Biochemist: The target is a Nitrosopumilus output domain-containing protein from Thermococcus, possibly just one domain of it: MSSAEDIVVRAVTYAVEKANPTLKNLLEFHLKTTTGKGYELAYEDPKMFKEAVSKLFGEYSGRLLEMLIISYFKEKVGLKENIEDLEDLVEYVKKIYGE

The starting binder is a nanobody, numbered sequentially rather than by an antibody scheme: EVQLLESGGGLVQPGGSLRLSCAASGFAIDFFTMSWVRQAPGKGPEWVSGIHPGSGSTYYADSVKGRFTISRDNSKNTLYLQMNSLRAEDTAVYYCARDIKRDNQDVIDYRGQGTLVTVSS

Predicted starting complex, target first:
Amino acid sequence: MSSAEDIVVRAVTYAVEKANPTLKNLLEFHLKTTTGKGYELAYEDPKMFKEAVSKLFGEYSGRLLEMLIISYFKEKVGLKENIEDLEDLVEYVKKIYGE
Amino acid sequence: EVQLLESGGGLVQPGGSLRLSCAASGFAIDFFTMSWVRQAPGKGPEWVSGIHPGSGSTYYADSVKGRFTISRDNSKNTLYLQMNSLRAEDTAVYYCARDIKRDNQDVIDYRGQGTLVTVSS
Repeated sequence: MSSAEDIVVRAVTYAVEKANPTLKNLLEFHLKTTTGKGYELAYEDPKMFKEAVSKLFGEYSGRLLEMLIISYFKEKVGLKENIEDLEDLVEYVKKIYGE
Repeated sequence: EVQLLESGGGLVQPGGSLRLSCAASGFAIDFFTMSWVRQAPGKGPEWVSGIHPGSGSTYYADSVKGRFTISRDNSKNTLYLQMNSLRAEDTAVYYCARDIKRDNQDVIDYRGQGTLVTVSS
């Protein structure tokens, strides 16, 4: 397991749990049944992850969850720079850890 | 503001033990590779030990394997270095560091002021 993947998955799963603790299992099941992947999809293919989330919760709620993931990540990293979307978050993490 | 503050250094006899602490603020230590680096008087810096983000896999320089143990307490946002079987060559200022990769090179992003460990009879 790469450090970059672990960081992304930790940020995503924390944000999901913070929004609603019971949601974590529901979203994981949805991801697995629709894409064949768990939360690692957020790192491997953030666009597909966002599409799957939007299909389950709608685009508005999916965007809110994306913003929460980014906010949590910035807090934990001590980052002041703006990150616009999940794709940019994943690229930032790869830059830090050389992936 | 990102800050790292080391403590726990002191004078100890060969064969003794010390535990160093590094209190971090402004970021979560389990989101980065955290490391200990030491600098003996008149010498360049020497990497000692590191702990990976997330799972917390640990790794050590050959010179300290089996004697030193790196660990962290995420609830206290604190990094530790347990140093056992200390030797005179372990005498150095010990620094806690946050590591990042930049242009595919490992670089220290932030480090503390250091804590002095002196191993002497």

Where does it sit?

Structural biologist: On a largely helical surface. In binder CDR1, Phe27 rests on target Val77, Ala28 packs and pairs backbones with target Lys76, and Asp30 forms a salt bridge with target Arg10. Binder Phe31 lies against target Arg10, Tyr72 and Lys76, and Phe32 against target Val77 and Tyr97. From CDR3, Arg98 hydrogen-bonds to the backbone of target Val77. All structures and binding changes here are computed, not measured in a lab.

Biochemist: Is a candidate with binder substitutions p.Phe31Asn and p.Lys101Glu worse at binding than the start?

Structural biologist: Yes, it is predicted to be far worse, with no reliable placement. Asparagine removes the ring lying against target Arg10, Tyr72 and Lys76, while glutamate reverses a CDR3 charge near target Ile96, Tyr97 and Gly98. Either could be responsible. The start remains the working design.

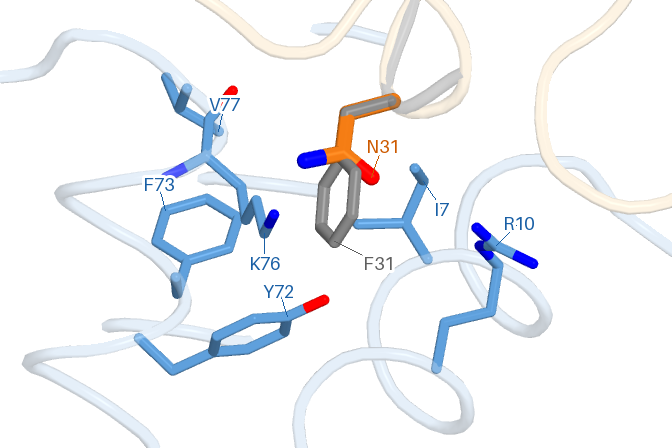
Binder p.Phe31Asn is overlaid on the earlier pose near target Arg10, Tyr72 and Lys76, with the old side chain gray, the new orange and target residues blue. Only one of the repeated predictions is pictured each time, with dashes for its possible hydrogen bonds; the text follows the consensus of the predictions, so the two can differ.

Biochemist: Is the version with p.Asp99Leu and p.Asp103Asn a better binder?

Structural biologist: Yes, it is modelled as better and becomes the working design. Neither CDR3 position holds a steady target contact before or after, so contacts don't explain it. Removing negative charge might alter the loop's shape or electrostatics.

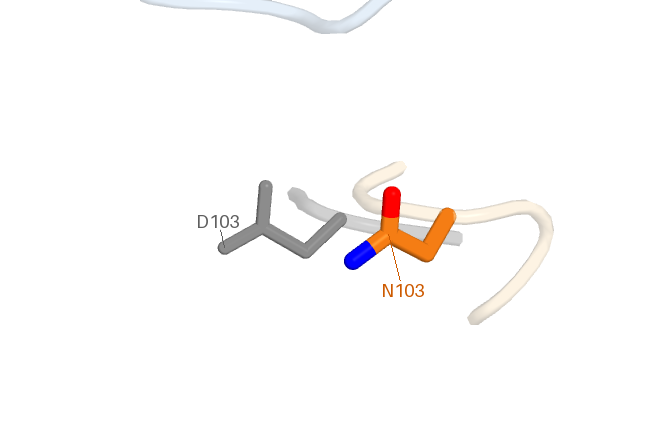
Binder p.Asp103Asn is shown with the old binder overlaid on the new pose and no target residue close enough to draw.

Biochemist: With p.Asp30Glu and p.Ser57Ala, is binding stronger or weaker than in the working design?

Structural biologist: Weaker, by prediction, so neither is kept. Binder Asp30 has a salt bridge and a backbone hydrogen bond with target Arg10, while Ser57 in CDR2 has no lasting contact. The candidate's pose is uncertain, and I can't separate the substitutions.

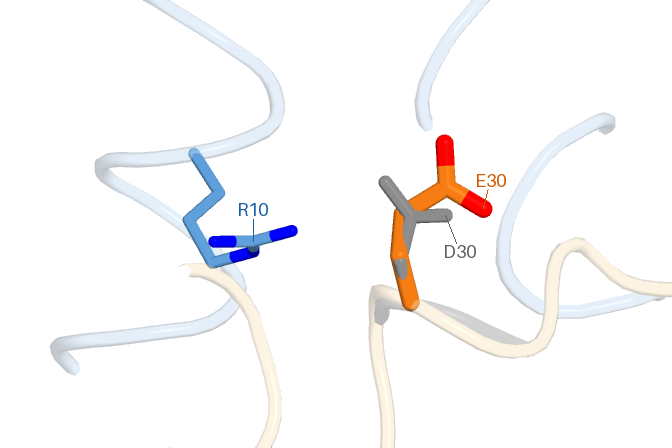
Binder p.Asp30Glu is overlaid on the earlier pose beside target Arg10.

Biochemist: Can p.Asp109Ile be regarded as beneficial?

Structural biologist: No, it is predicted to be detrimental and is dropped. Asp109 in CDR3 grazes target Tyr97, and isoleucine loses that touch. Binder Phe31 gains packing on target Ile7, and binder Ile100 on target Ile96, so the contacts hardly explain the decline.

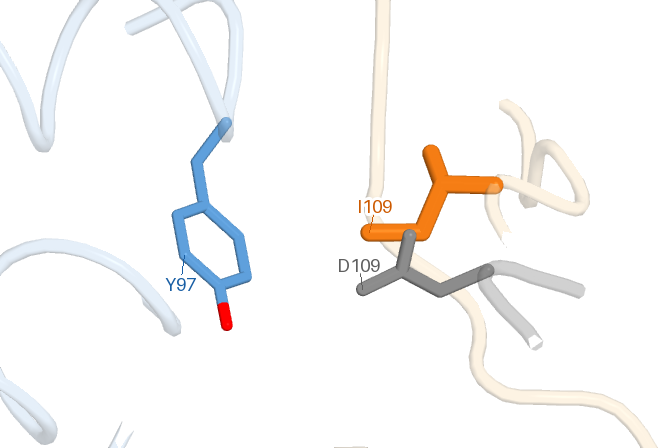
Binder p.Asp109Ile is shown with target Tyr97.

Biochemist: Can p.Gly54Leu out-bind the working design?

Structural biologist: Yes, in the model it can, and it carries forward. Gly54 in CDR2 only brushes target Arg10, whereas leucine covers target Asp6, Ile7 and Arg10, plausibly filling space glycine leaves empty. The pose shifts too. Binder Phe31 gains packing with target Ile7 and Tyr72 and a backbone hydrogen bond to target Tyr97. Binder Asp30 loses its backbone bond to target Arg10, and Ile100 its packing on target Tyr97.

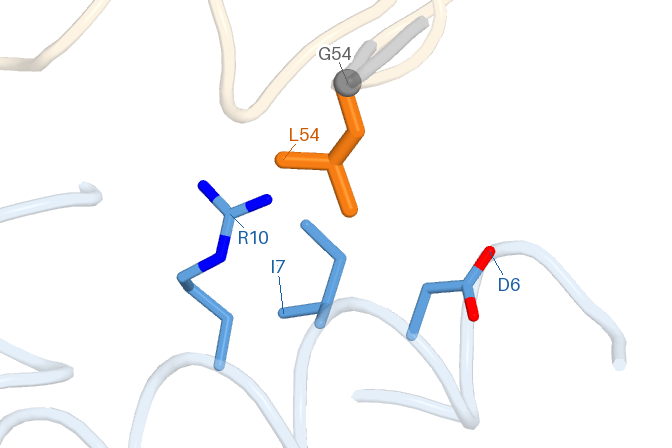
Binder p.Gly54Leu is shown by target Asp6, Ile7 and Arg10, with the old binder overlaid on the new pose.

Biochemist: Is the candidate with p.Gly26Tyr, p.Leu54Tyr and p.Ile100Ala worse at binding?

Structural biologist: Yes, far worse by prediction, and it can't be placed confidently. Bulky rings replace binder Gly26, which skims target Glu75, Val77 and Gly78, and the leucine against target Asp6, Ile7 and Arg10. Alanine shortens a side chain near target Ile96. Crowding is possible, but no single cause is isolated.

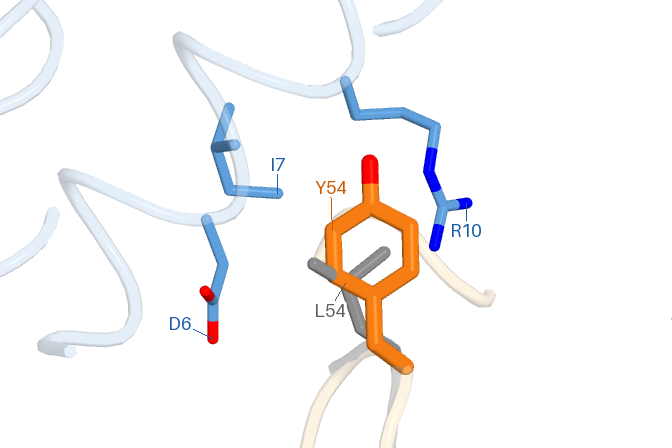
Binder p.Leu54Tyr is overlaid on the earlier pose by target Asp6, Ile7 and Arg10.

Biochemist: Do p.Ala28Ile, p.Phe31Tyr and p.Asn104Trp make a better binder?

Structural biologist: No, the prediction is a much poorer one, without a dependable pose. All add bulk: where binder Ala28 meets target Lys76, where Phe31 lies among target Ile7, Arg10, Tyr72 and Lys76, and where Asn104 grazes target Gly98. Branching beside the backbone pairing or burying a hydroxyl could be costly. The working design stays.

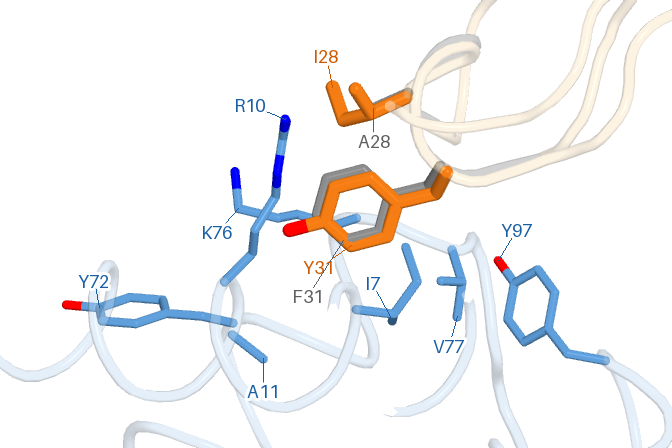
Binder p.Phe31Tyr and p.Ala28Ile are shown with target Ile7, Arg10, Tyr72 and Lys76.

Biochemist: Which describes p.Phe31Trp, stronger or weaker?

Structural biologist: Much stronger, as modelled, and it is kept. Tryptophan retains target Ile7, Arg10 and Lys76 and the backbone bond to Tyr97, while trading target Tyr72 for Ala11. Its larger ring probably fills the space between these helical residues better. Binder Asp30 also regains its backbone bond to target Arg10, and Phe32 picks up packing on target Tyr97.

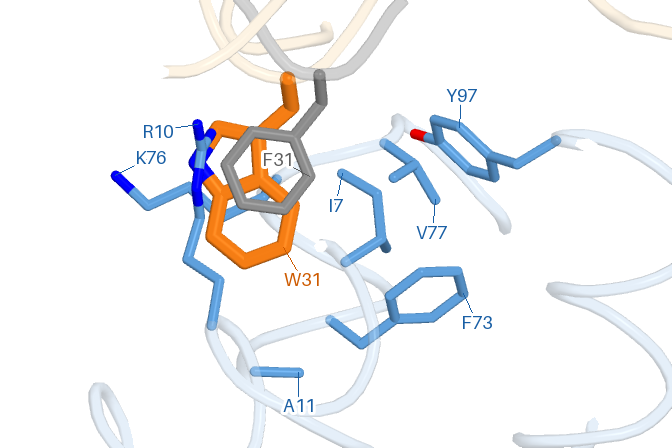
Binder p.Phe31Trp is shown among target Ile7, Arg10, Ala11, Lys76 and Tyr97.

Biochemist: Are p.Trp31Phe, p.Asn103Asp and p.Asn104Gly beneficial together?

Structural biologist: No, they are computed to be detrimental. Phenylalanine touches target Tyr72 and Val77 but gives up Ala11, and target Arg10 loses both binder Asp30's backbone bond and Leu54's packing. Binder position 103 stays out of contact, while 104 loses a slight touch on target Gly98 and Glu99. The smaller ring is the likely cost, given its earlier comparison alone.

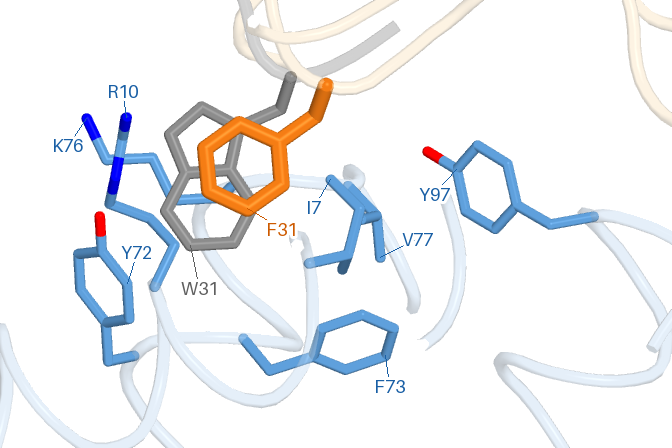
Binder p.Trp31Phe is shown among target Ile7, Arg10, Tyr72, Lys76 and Val77.

Biochemist: Can p.Trp31Gln out-bind the working design?

Structural biologist: No, it is predicted to fall far short, with no trustworthy pose. Glutamine can hydrogen-bond, but its flexible, polar side chain presumably can't replace a broad ring against target Ile7, Ala11 and the long side chains of Arg10 and Lys76.

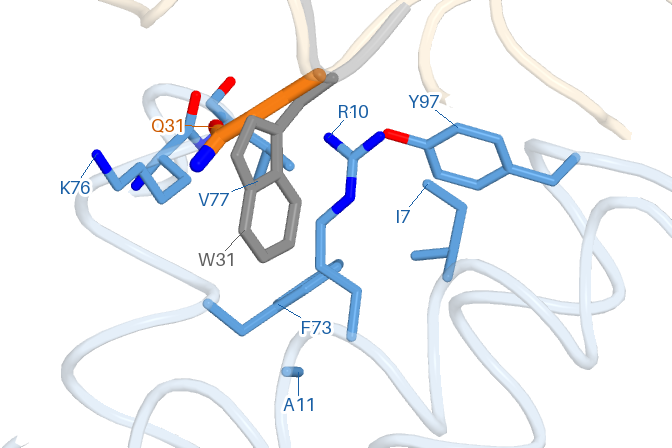
Binder p.Trp31Gln is overlaid on the earlier pose among target Ile7, Arg10, Ala11 and Lys76.

Biochemist: Is p.Trp31Phe with p.Gln105Arg worse at binding?

Structural biologist: Yes, far worse in the model, so tryptophan stays. Phenylalanine again swaps target Ala11 for Tyr72 and Val77. Binder Asp30 loses its backbone bond to target Arg10, and Phe32 its packing on target Tyr97. Binder position 105 has no steady contact either way, so arginine's share is unclear.

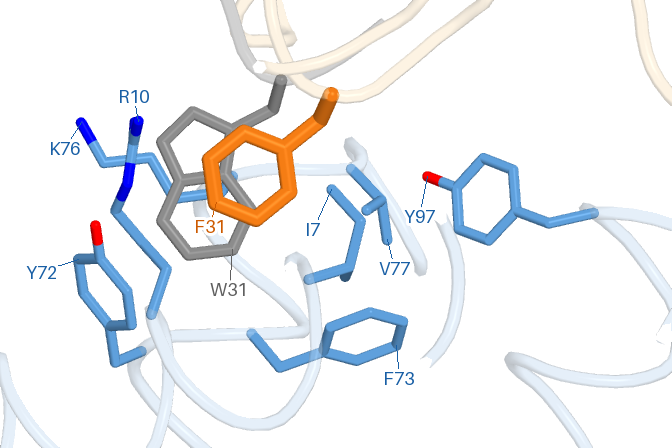
Binder p.Trp31Phe is shown with target Arg10, Tyr72, Val77 and Tyr97.

Biochemist: Is the version with p.Phe32Leu, p.Pro53Gln and p.Arg98Ile a better binder?

Structural biologist: No, it is expected to be much poorer and is set aside. Leucine keeps target Val77 but loses Tyr97, which the new glutamine contacts. Isoleucine can't supply arginine's hydrogen bond to target Val77. Binder Ala28 loses packing on target Lys76, Trp31 trades target Ile7 for Val77, and binder His52 gains a hydrogen bond to target Ser3. The new contacts apparently don't compensate.

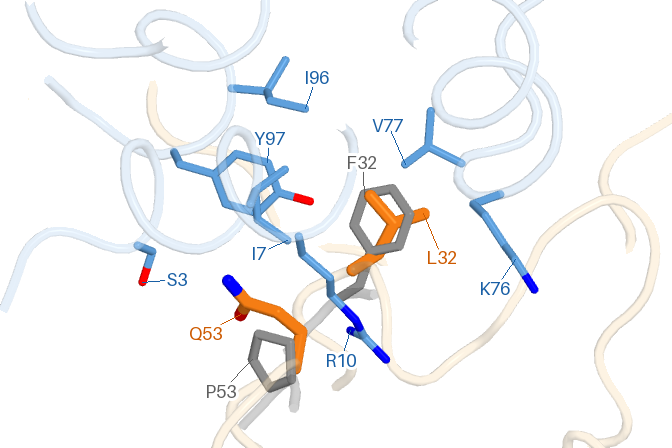
Binder p.Phe32Leu and p.Pro53Gln are shown with target Ser3, Ile7, Val77 and Tyr97.

Biochemist: Is a candidate with p.Ala28Glu and p.Arg98Trp stronger or weaker?

Structural biologist: Far weaker, by prediction, and its placement is unreliable. In the working design, both positions hydrogen-bond to target backbone, at Lys76 and Val77 respectively. Glutamate near lysine sounds attractive, but it might disturb that close fit, and tryptophan lacks arginine's flexible reach. Neither is kept.

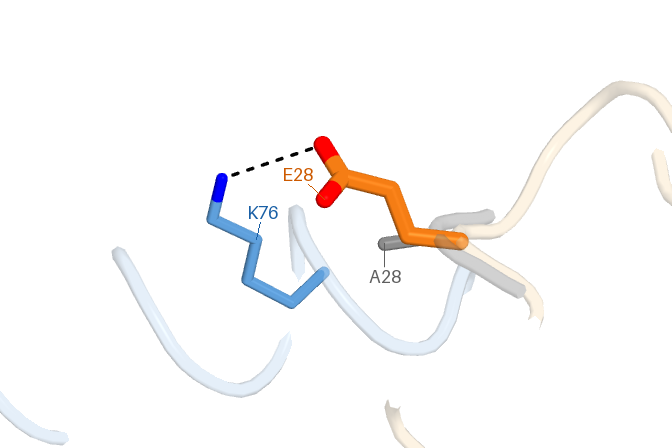
Binder p.Ala28Glu is shown beside target Lys76.

Biochemist: Can p.Asp30Glu, p.Phe32Ser and p.His52Arg be regarded as beneficial?

Structural biologist: Yes, together they are predicted to help, and all enter the working design. Glutamate makes a salt bridge with target Arg10 in place of aspartate's backbone bond. Serine gives up target Val77 and Tyr97, and binder position 52 has no steady contact before or after. New packing joins binder Trp31 to target Phe73, Pro53 to target Tyr97, and Lys101 to target Ile96. Perhaps the smaller serine lets its neighbours settle closer, but no substitution earns individual credit, and glutamate also appears in an earlier, poorer candidate.

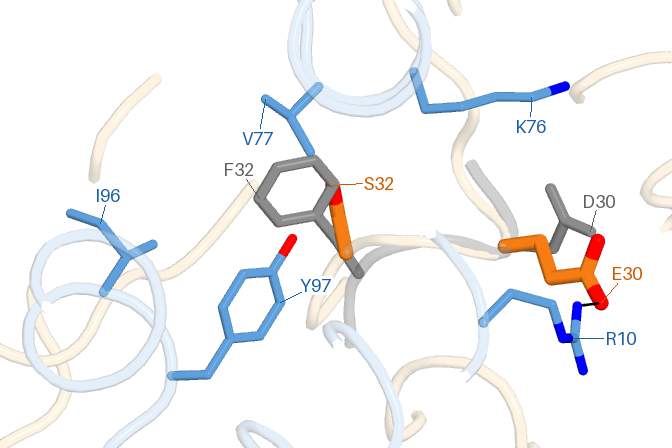
Binder p.Phe32Ser and p.Asp30Glu are shown with target Arg10, Val77, Ile96 and Tyr97.

Biochemist: Can a candidate with p.Glu30Asp, p.Leu54Gly and p.Ser55Asp out-bind that?

Structural biologist: No, it falls short in the model. Binder Asp30 keeps the salt bridge to target Arg10 and adds a backbone bond, while position 55 stays out of contact. Glycine merely skims target Asp6 and Arg10 and loses Ile7. Missing leucine packing is the likeliest cause, consistent with its isolated benefit.

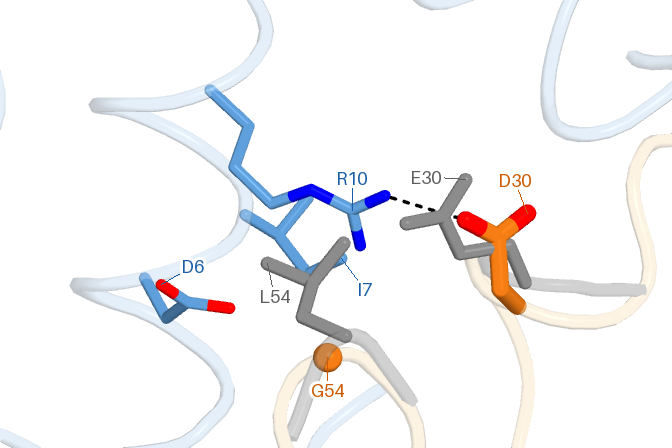
Binder p.Leu54Gly and p.Glu30Asp are shown with target Asp6, Ile7 and Arg10.

Biochemist: Is p.Gly26Asn worse at binding?

Structural biologist: No, it is predicted to be about equivalent, and glycine stays. Either residue only brushes target Glu75 and Gly78, suggesting that asparagine fits at this edge without adding anything useful.

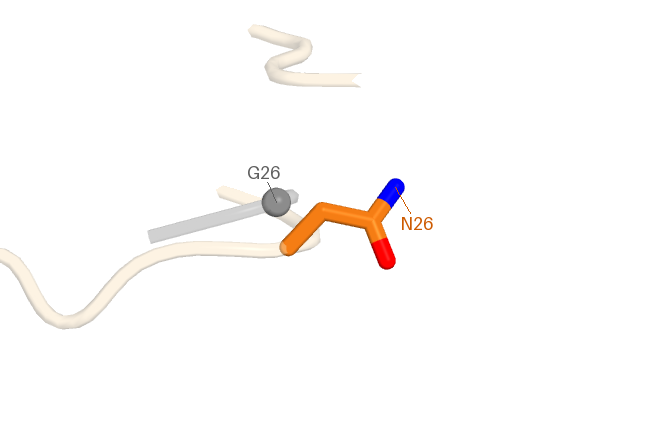
Binder p.Gly26Asn is shown with no target residue close enough to draw.

Biochemist: Do p.Phe27Ile, p.Pro53Leu and p.Arg98Met make a better binder?

Structural biologist: No, a far poorer one is predicted, with no convincing pose. They remove the ring against target Val77, the proline against target Tyr97, and the side chain that hydrogen-bonds to target Val77's backbone. Methionine can't donate that bond, though any of these changes could matter.

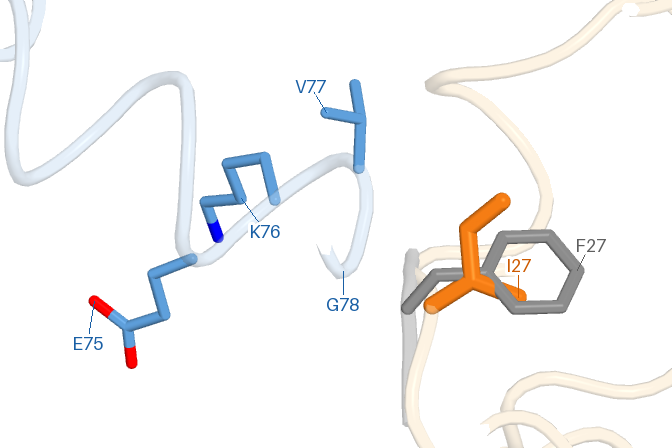
Binder p.Phe27Ile is overlaid on the earlier pose by target Glu75, Lys76, Val77 and Gly78.

Biochemist: With p.Glu30Asp, p.Trp31Phe and p.Arg52Ser, is binding stronger or weaker?

Structural biologist: Weaker, as computed, so none is kept. Aspartate here loses the salt bridge to target Arg10, and phenylalanine exchanges target Ala11 and Phe73 for Tyr72 and Val77. Binder position 52 remains without steady contact. This fits a preference for tryptophan, though the lost bridge may contribute.

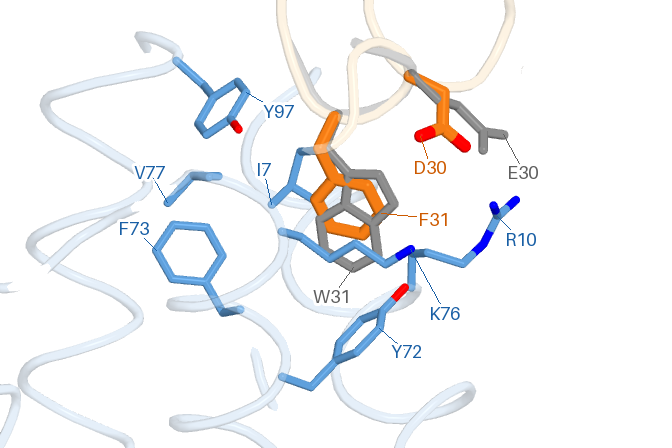
Binder p.Trp31Phe and p.Glu30Asp are shown with target Arg10, Tyr72, Phe73 and Val77.

Biochemist: Which design is best overall?

Structural biologist: The one carrying p.Asp30Glu, p.Phe31Trp, p.Phe32Ser, p.His52Arg, p.Gly54Leu, p.Asp99Leu and p.Asp103Asn. It has a confidently modelled interface and is predicted to bind far better than the start: EVQLLESGGGLVQPGGSLRLSCAASGFAIEWSTMSWVRQAPGKGPEWVSGIRPLSGSTYYADSVKGRFTISRDNSKNTLYLQMNSLRAEDTAVYYCARLIKRNNQDVIDYRGQGTLVTVSS

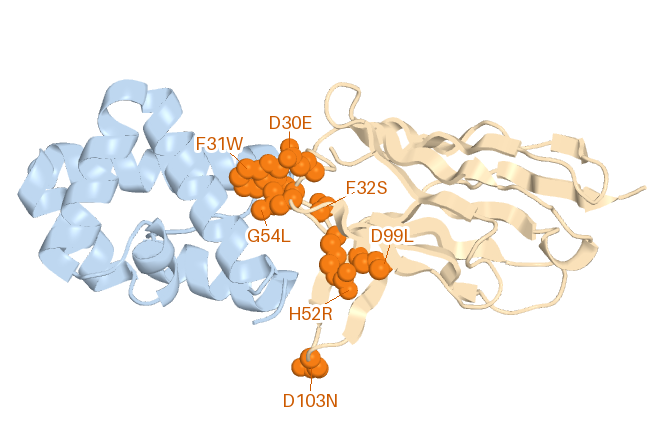
The final complex shows the target in pale blue and the binder in pale orange, with side chains that differ from the start as orange spheres.

Biochemist: So what does this target want from a binder?

Structural biologist: The predictions most clearly favor tryptophan at binder position 31, against target Ile7, Arg10, Ala11, Phe73 and Lys76, and leucine at 54, over target Asp6, Ile7 and Arg10. Each has support from a lone substitution.

With less certainty, they favor an aromatic residue at binder 27 and arginine at 98 for target Val77, a small residue at binder 28 for target Lys76, and an acid at binder 30 that reaches target Arg10. Binder Pro53, Ile100 and Lys101 complete the interface along target Ile96 to Gly98. Replacing the acids at binder 99 and 103 together is favored for unclear reasons, and the ring at 32 is dispensable in at least one combination.

The predictions argue against a smaller or polar residue at binder 31, glycine at 54, isoleucine at 109, and combinations that enlarge binder Ala28 or replace Arg98.